# Shaping a nanobody against a HicB-like antitoxin

A leucine flanked by glutamates lies on a helical face of the target, a bacterial protein containing a HicB-like antitoxin domain. Here a 116-residue nanobody (VHH) is altered round by round against that face. All structures and binding effects below come from computation, and none has been measured.

Target sequence: MENSSKKLYNYTVLLEKEQDGGYHAFCPVLKGCHSQGDTFEEAVENITEAIELYLESLMADHQPIPKEDLIVKPLTIIV

Starting nanobody: QVQLQESGGGLVQAGGSLRLSCAASGNIESIRAVGWYRQAPGKEREFVAGIGPRAVLTADSVKGRFTISRDNAKNTVYLQMNSLKPEDTAVYYCAAFNISDGRFYWGQGTQVTVSS

Folding the sequences together gives this model.
Amino acid sequence: MENSSKKLYNYTVLLEKEQDGGYHAFCPVLKGCHSQGDTFEEAVENITEAIELYLESLMADHQPIPKEDLIVKPLTIIV
Amino acid sequence: QVQLQESGGGLVQAGGSLRLSCAASGNIESIRAVGWYRQAPGKEREFVAGIGPRAVLTADSVKGRFTISRDNAKNTVYLQMNSLKPEDTAVYYCAAFNISDGRFYWGQGTQVTVSS
Repeated sequence: MENSSKKLYNYTVLLEKEQDGGYHAFCPVLKGCHSQGDTFEEAVENITEAIELYLESLMADHQPIPKEDLIVKPLTIIV
Repeated sequence: QVQLQESGGGLVQAGGSLRLSCAASGNIESIRAVGWYRQAPGKEREFVAGIGPRAVLTADSVKGRFTISRDNAKNTVYLQMNSLKPEDTAVYYCAAFNISDGRFYWGQGTQVTVSS
């Protein structure tokens, strides 16, 4: 049976493919929250844990947890 | 119950180095992550660095100078502090988040004083 004391947080992560074949990941709403990985899946797992650490640090210092109101809209530009 | 004990603080000249230790004991099976925090006189406590099973997070103010690491065999987390500055003077606390009860457990703190 699930522990009902857990809270769910939703954050958007962006990944950038690096020239050496790895990935850099970051969470735009959480300033300074970055990670990397050698594969896409590793980068996602690492940024997930980095976000968890970030939120825990805010909770430890009794700081507000940022809510995401980010919208991501791909645009096609003709020049 | 989880007990955390910091050690390694002291007086050091600017430019110097210290290594802090945070030893964990008790019911530590549900501890996922350990963090270092600091509080300077007259200021609010601030996050310095944290370490989980897969990831490390370091505050921008100390990035490149402080490194967090873990020795799982000793249940100890370290904070290596290099290129210390007078503004790094603070009481440094380690804290652990226990996922089974949703509580933070704190050490009593270790004083770091950086003189010019």

Numbering runs sequentially along each chain rather than following an antibody scheme, and every change is made in the nanobody.

In the starting model, the nanobody's CDR2 loop meets target E45, N46 and E49 through P53, R54 and A55, while its L57 rests against target L53, the flanked leucine, and Y54. In CDR3, F97 and F104 cover target E56, with F104 also reaching M59 and A60. Framework residues Y37, R45, F47 and W106 lie over target S57, A60 and D61.

## Round 1: A33S + I99P

A33S + I99P is predicted to improve binding greatly over the starting design. In CDR1, A33 only grazes target L53 and E56, whereas serine adds a hydroxyl that hydrogen bonds to E56 while taking little extra room. In CDR3, I99 has no lasting contact, and proline just brushes target K6, though it may stiffen the loop. The hydrogen bond is the most visible gain, but the credit cannot be divided. Both changes are carried forward.

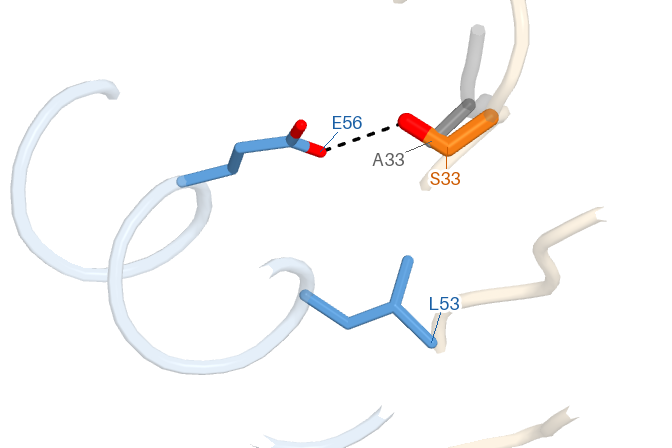
A33S is shown near target L53 and E56, with the old side chain in gray, the new one in orange and target residues in blue. Throughout, dashed lines are the polar contacts of just the one model drawn; the description keeps to bonds found in a majority of the models.

## Round 2: G50Q + R54L

G50Q + R54L, both in CDR2, ranks far worse than the best design so far. Where G50 hardly reaches target L53, glutamine lies against it and hydrogen bonds to target E56. Leucine at 54 keeps the backbone hydrogen bond to target E49 and touches E45 and E49, but cannot form arginine's salt bridge to E45. Losing that charge pair on an acidic surface is a plausible cost, although glutamine may also fit poorly. Neither change is kept.

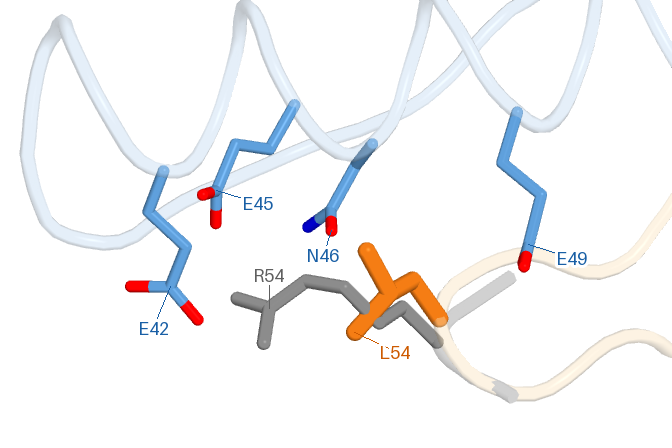
R54L is shown with target E42, E45, N46 and E49.

## Round 3: G52F + A55K

The CDR2 pair G52F + A55K is predicted to impair binding severely, and the variant cannot be placed reliably on the target. Beforehand, G52 skims target E49 and L53, while A55 sits against E49 and hydrogen bonds to it through the backbone. Lysine might seem suited to a glutamate neighbor, but both new side chains are much larger and may crowd a loop that runs close to the helix. The pair is dropped.

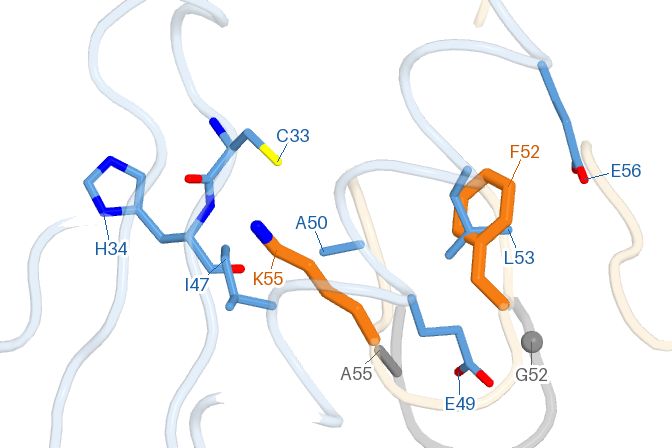
G52F + A55K is laid onto the earlier design's pose, near target E49, A50, L53 and E56.

## Round 4: S33D + L57F

With S33D + L57F, the design ranks worse. CDR1 loses the serine's hydrogen bond to target E56, and the aspartate, though it touches target L53 and E56, brings a negative charge close to E52 and E56. In CDR2, phenylalanine meets target L53 and Y54 just as leucine does. Charge repulsion is the readier explanation, without clearing the larger ring of blame. S33 and L57 stay.

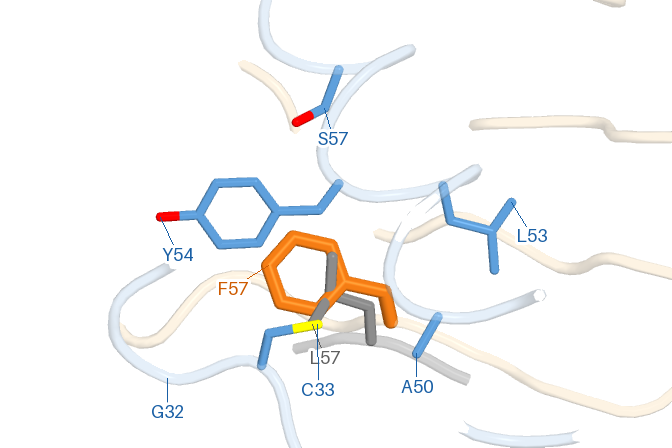
L57F is shown among target G32, C33, L53, Y54 and S57.

## Round 5: L57N + F97W

L57N + F97W ranks far worse and yields no dependable model of the complex. Asparagine puts a polar amide where the nanobody's L57 has a hydrophobic contact with target L53 and Y54. In CDR3, tryptophan enlarges the ring that lies against target E56. Poorer hydrophobic contact or crowding could be responsible, and both changes are discarded.

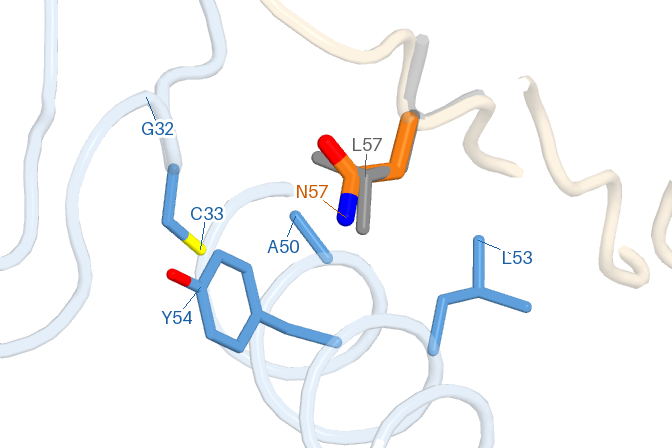
L57N is shown beside target A50, L53 and Y54.

## Round 6: L57K + F104Y

A large loss of binding is predicted for L57K + F104Y, whose position on the target is uncertain. Lysine brings a charge to the nonpolar contact with target L53 and Y54, where shedding water would probably be costly. Tyrosine adds a hydroxyl to the CDR3 ring covering target E56, M59 and A60, but its own effect is unresolved. The best design so far is unchanged.

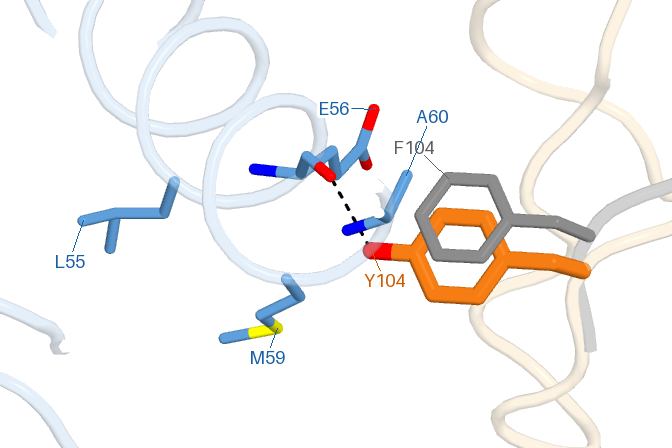
F104Y is shown with target L55, E56, M59 and A60.

## Round 7: S33Y + I51M

S33Y + I51M ranks far worse, with no trustworthy bound arrangement. Tyrosine retains a hydroxyl but carries it much farther from the backbone, probably too far to reproduce the serine's hydrogen bond to target E56. In CDR2, I51 makes only glancing contact with target L53, so methionine might matter more to the loop's shape than to the interface. Neither is retained.

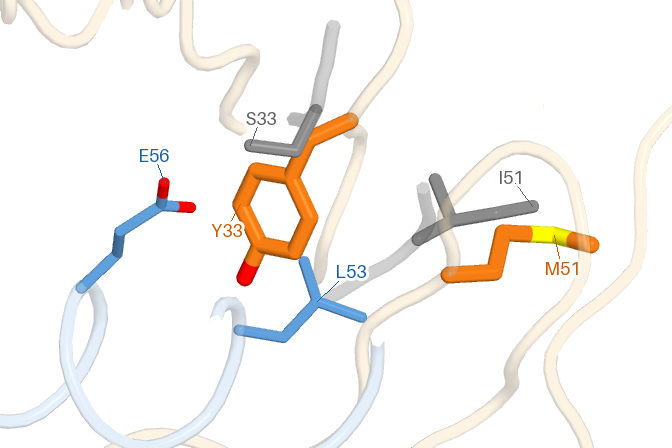
S33Y + I51M is shown near target L53 and E56.

## Round 8: P53R + V56T

P53R + V56T, both in CDR2, is predicted to improve binding. Proline simply rests against target E49, while arginine forms a salt bridge and a backbone hydrogen bond with it. Threonine, like the valine before it, only brushes target L53. Nearby, the nanobody's A55 gains contact with target N46, and its R54 no longer nestles against E49. The added charge pair is the likeliest benefit, though it is not tested alone. Both changes enter the best design so far.

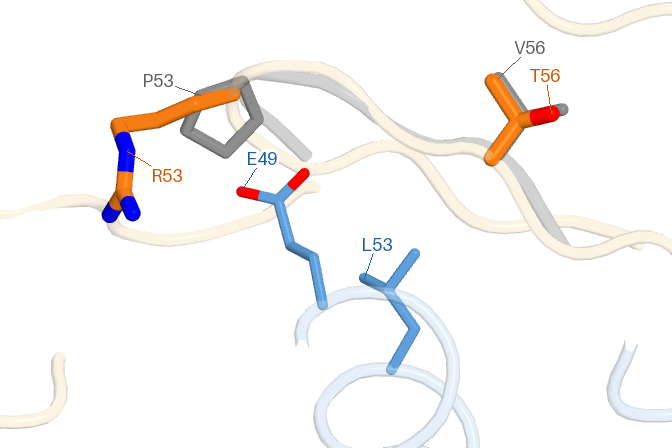
P53R + V56T is shown with target E49 and L53.

## Round 9: R53E + L57M

Against this new reference, R53E + L57M ranks far worse. Glutamate at 53 preserves the backbone hydrogen bond to target E49 but loses the salt bridge. Methionine at 57 still lies against target L53 and Y54. The charge reversal is the clearer difference, which supports the idea that this part of CDR2 benefits from a positive side chain. R53 and L57 remain.

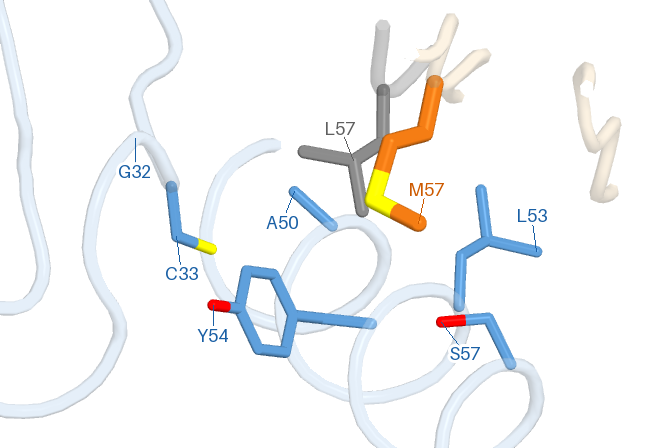
L57M is shown among target G32, C33, L53, Y54 and S57.

## Round 10: S33A + F104L

S33A + F104L is predicted to impair binding sharply, and no convincing complex emerges. Returning to alanine removes the hydroxyl that bonds to target E56, while leucine takes away the flat ring over target E56, M59 and A60. Both changes may therefore loosen the hold on the same glutamate. They are not carried forward.

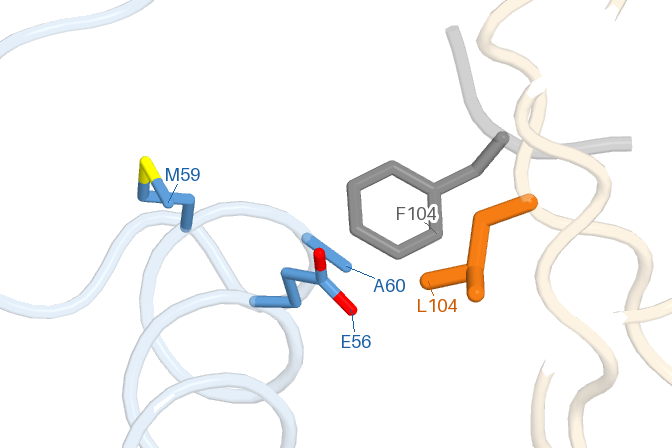
F104L is shown beside target E56, M59 and A60.

## Round 11: G52L + L57F

The combination G52L + L57F ranks far worse. Leucine at 52 presses against target E49, which glycine only skims, and phenylalanine at 57 adds target G32 to the contacts with L53 and Y54. Meanwhile, the nanobody's R53 gains a salt bridge to target E52 but loses its backbone hydrogen bond to E49, and A55 loses touch with target N46. The extra bulk seems to unseat CDR2, so new contacts need not mean a better fit. The pair is set aside.

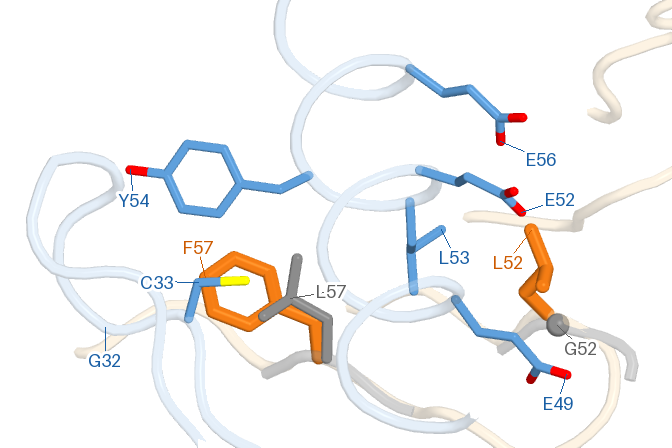
G52L + L57F is shown with target G32, E49, E52, L53 and Y54.

## Round 12: S33L + F104L

For S33L + F104L, the prediction is much weaker binding, without a reliable placement. Leucine at 33 cannot replace the serine's hydrogen bond to target E56, and leucine at 104 again removes the ring over target E56, M59 and A60. As in round 10, F104L comes with the loss of the serine, so their effects remain entangled. Both are rejected.

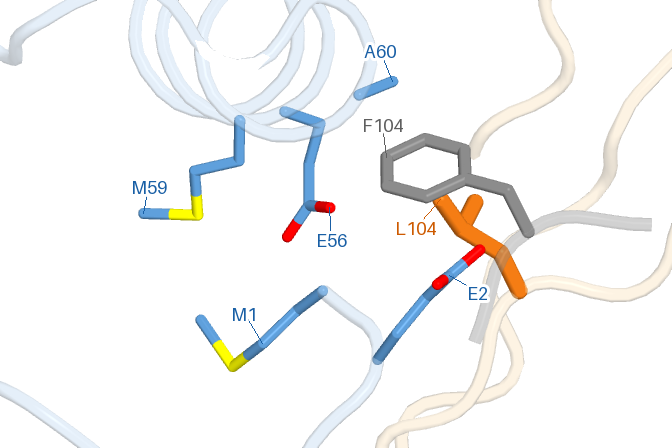
F104L is shown with target M1, E2, E56, M59 and A60.

## Round 13: G52W + F97K

G52W + F97K ranks far worse and leaves the binding geometry unresolved. Tryptophan puts the largest side chain where glycine passes close to target E49 and L53, echoing the possible crowding in rounds 3 and 11. Lysine at 97 could in principle pair with target E56, but it gives up the aromatic surface resting there. G52 and F97 are kept.

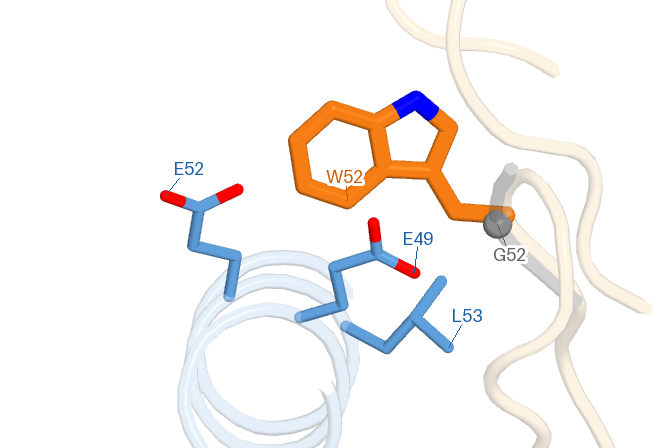
G52W is shown near target E49, E52 and L53.

## Round 14: G102V + F104H

The CDR3 pair G102V + F104H ranks better. G102 has no lasting contact, whereas valine reaches S5 in a target loop. Histidine keeps phenylalanine's contacts with target E56, M59 and A60 and adds a hydrogen bond to the E56 backbone, as a compact ring with a polar nitrogen can. Elsewhere, the nanobody's R32 gains close contact and a salt bridge with target E52, and R54 settles against target E49 again. Any of these gains may contribute, and both changes join the best design so far.

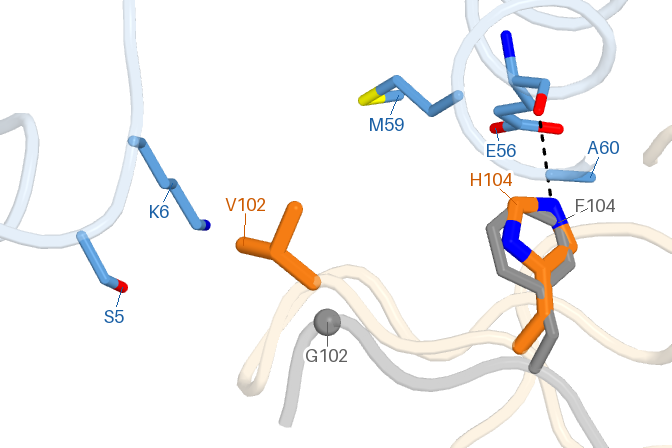
G102V + F104H is shown with target S5, K6, E56, M59 and A60.

## Round 15: R32H + G50D

R32H + G50D is predicted to impair binding heavily. In CDR1, arginine forms salt bridges with target E52 and E56, which become hydrogen bonds with the mostly neutral histidine. Aspartate replaces a glycine that grazes target L53 and sets a negative charge near target E56. The nanobody's R54 gains a hydrogen bond to target N46 and V102 reaches target K6, while A55 loses its N46 contact. These gains apparently cannot offset the poorer charge match, and neither change stays.

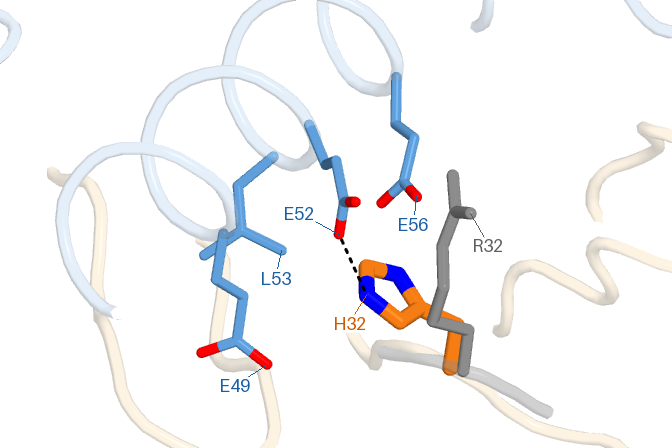
R32H is shown with target E49, E52, L53 and E56.

## Round 16: R32F + L57Y

R32F + L57Y ranks far worse, and the model finds no secure way to seat it. Phenylalanine cannot make the arginine's salt bridges to target E52 and E56. Tyrosine brings a larger, partly polar ring to the leucine's place against target L53 and Y54. Lost charge pairing, poorer fit or both could explain the result, and the pair is dropped.

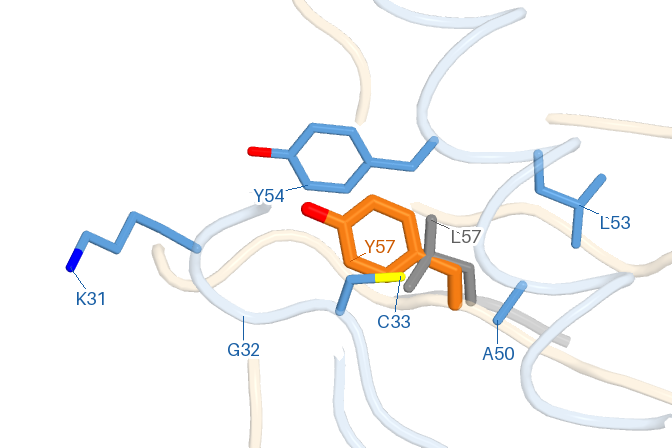
L57Y is shown among target K31, G32, C33, L53 and Y54.

## The final design

The best design overall comes from round 14 and carries A33S + P53R + V56T + I99P + G102V + F104H. It ranks far better than the start, and its interface is predicted with confidence.

Final nanobody: QVQLQESGGGLVQAGGSLRLSCAASGNIESIRSVGWYRQAPGKEREFVAGIGRRATLTADSVKGRFTISRDNAKNTVYLQMNSLKPEDTAVYYCAAFNPSDVRHYWGQGTQVTVSS

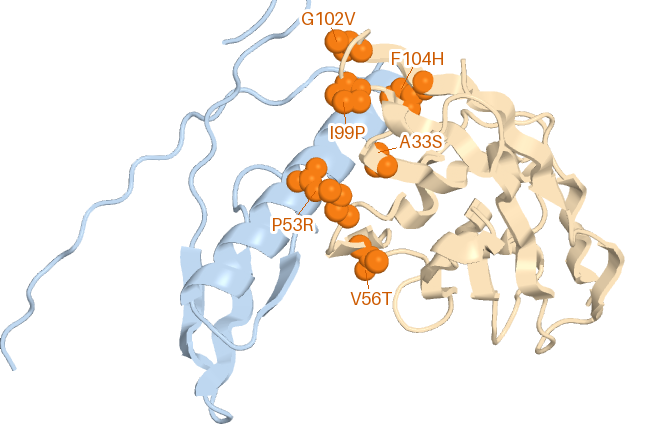
The whole final complex is shown with the target in pale blue, the nanobody in pale orange and the side chains that differ from the start as orange spheres.

## What this target wants from a binder

The predictions favor positive charge along the target's glutamates: nanobody R54 opposite E45, R53 opposite E49, and R32 opposite E52 and E56. Around target E56, they also favor a small hydrogen-bond donor at nanobody position 33 and rings at 97 and 104, where histidine combines surface contact with a bond to the target backbone.

The target's L53 and Y54 appear best served by a medium-sized hydrophobic side chain, since every variant replacing nanobody L57 ranks worse. At the edges, nanobody V102 reaches target S5, and the unchanged framework residues Y37, R45, F47 and W106 cover target S57, A60 and D61, with R45 supplying a salt bridge to D61.

The predictions argue against acidic side chains at nanobody positions 33, 50 and 53, against removing the arginines that face glutamates, and against adding bulk at 33 or at the glycines 50 and 52. Because every change is tested with a partner, these preferences are inferences from recurring patterns. Overall, they favor matched charges and well-placed hydrogen bonds, with small residues wherever the loops pass close to the helix.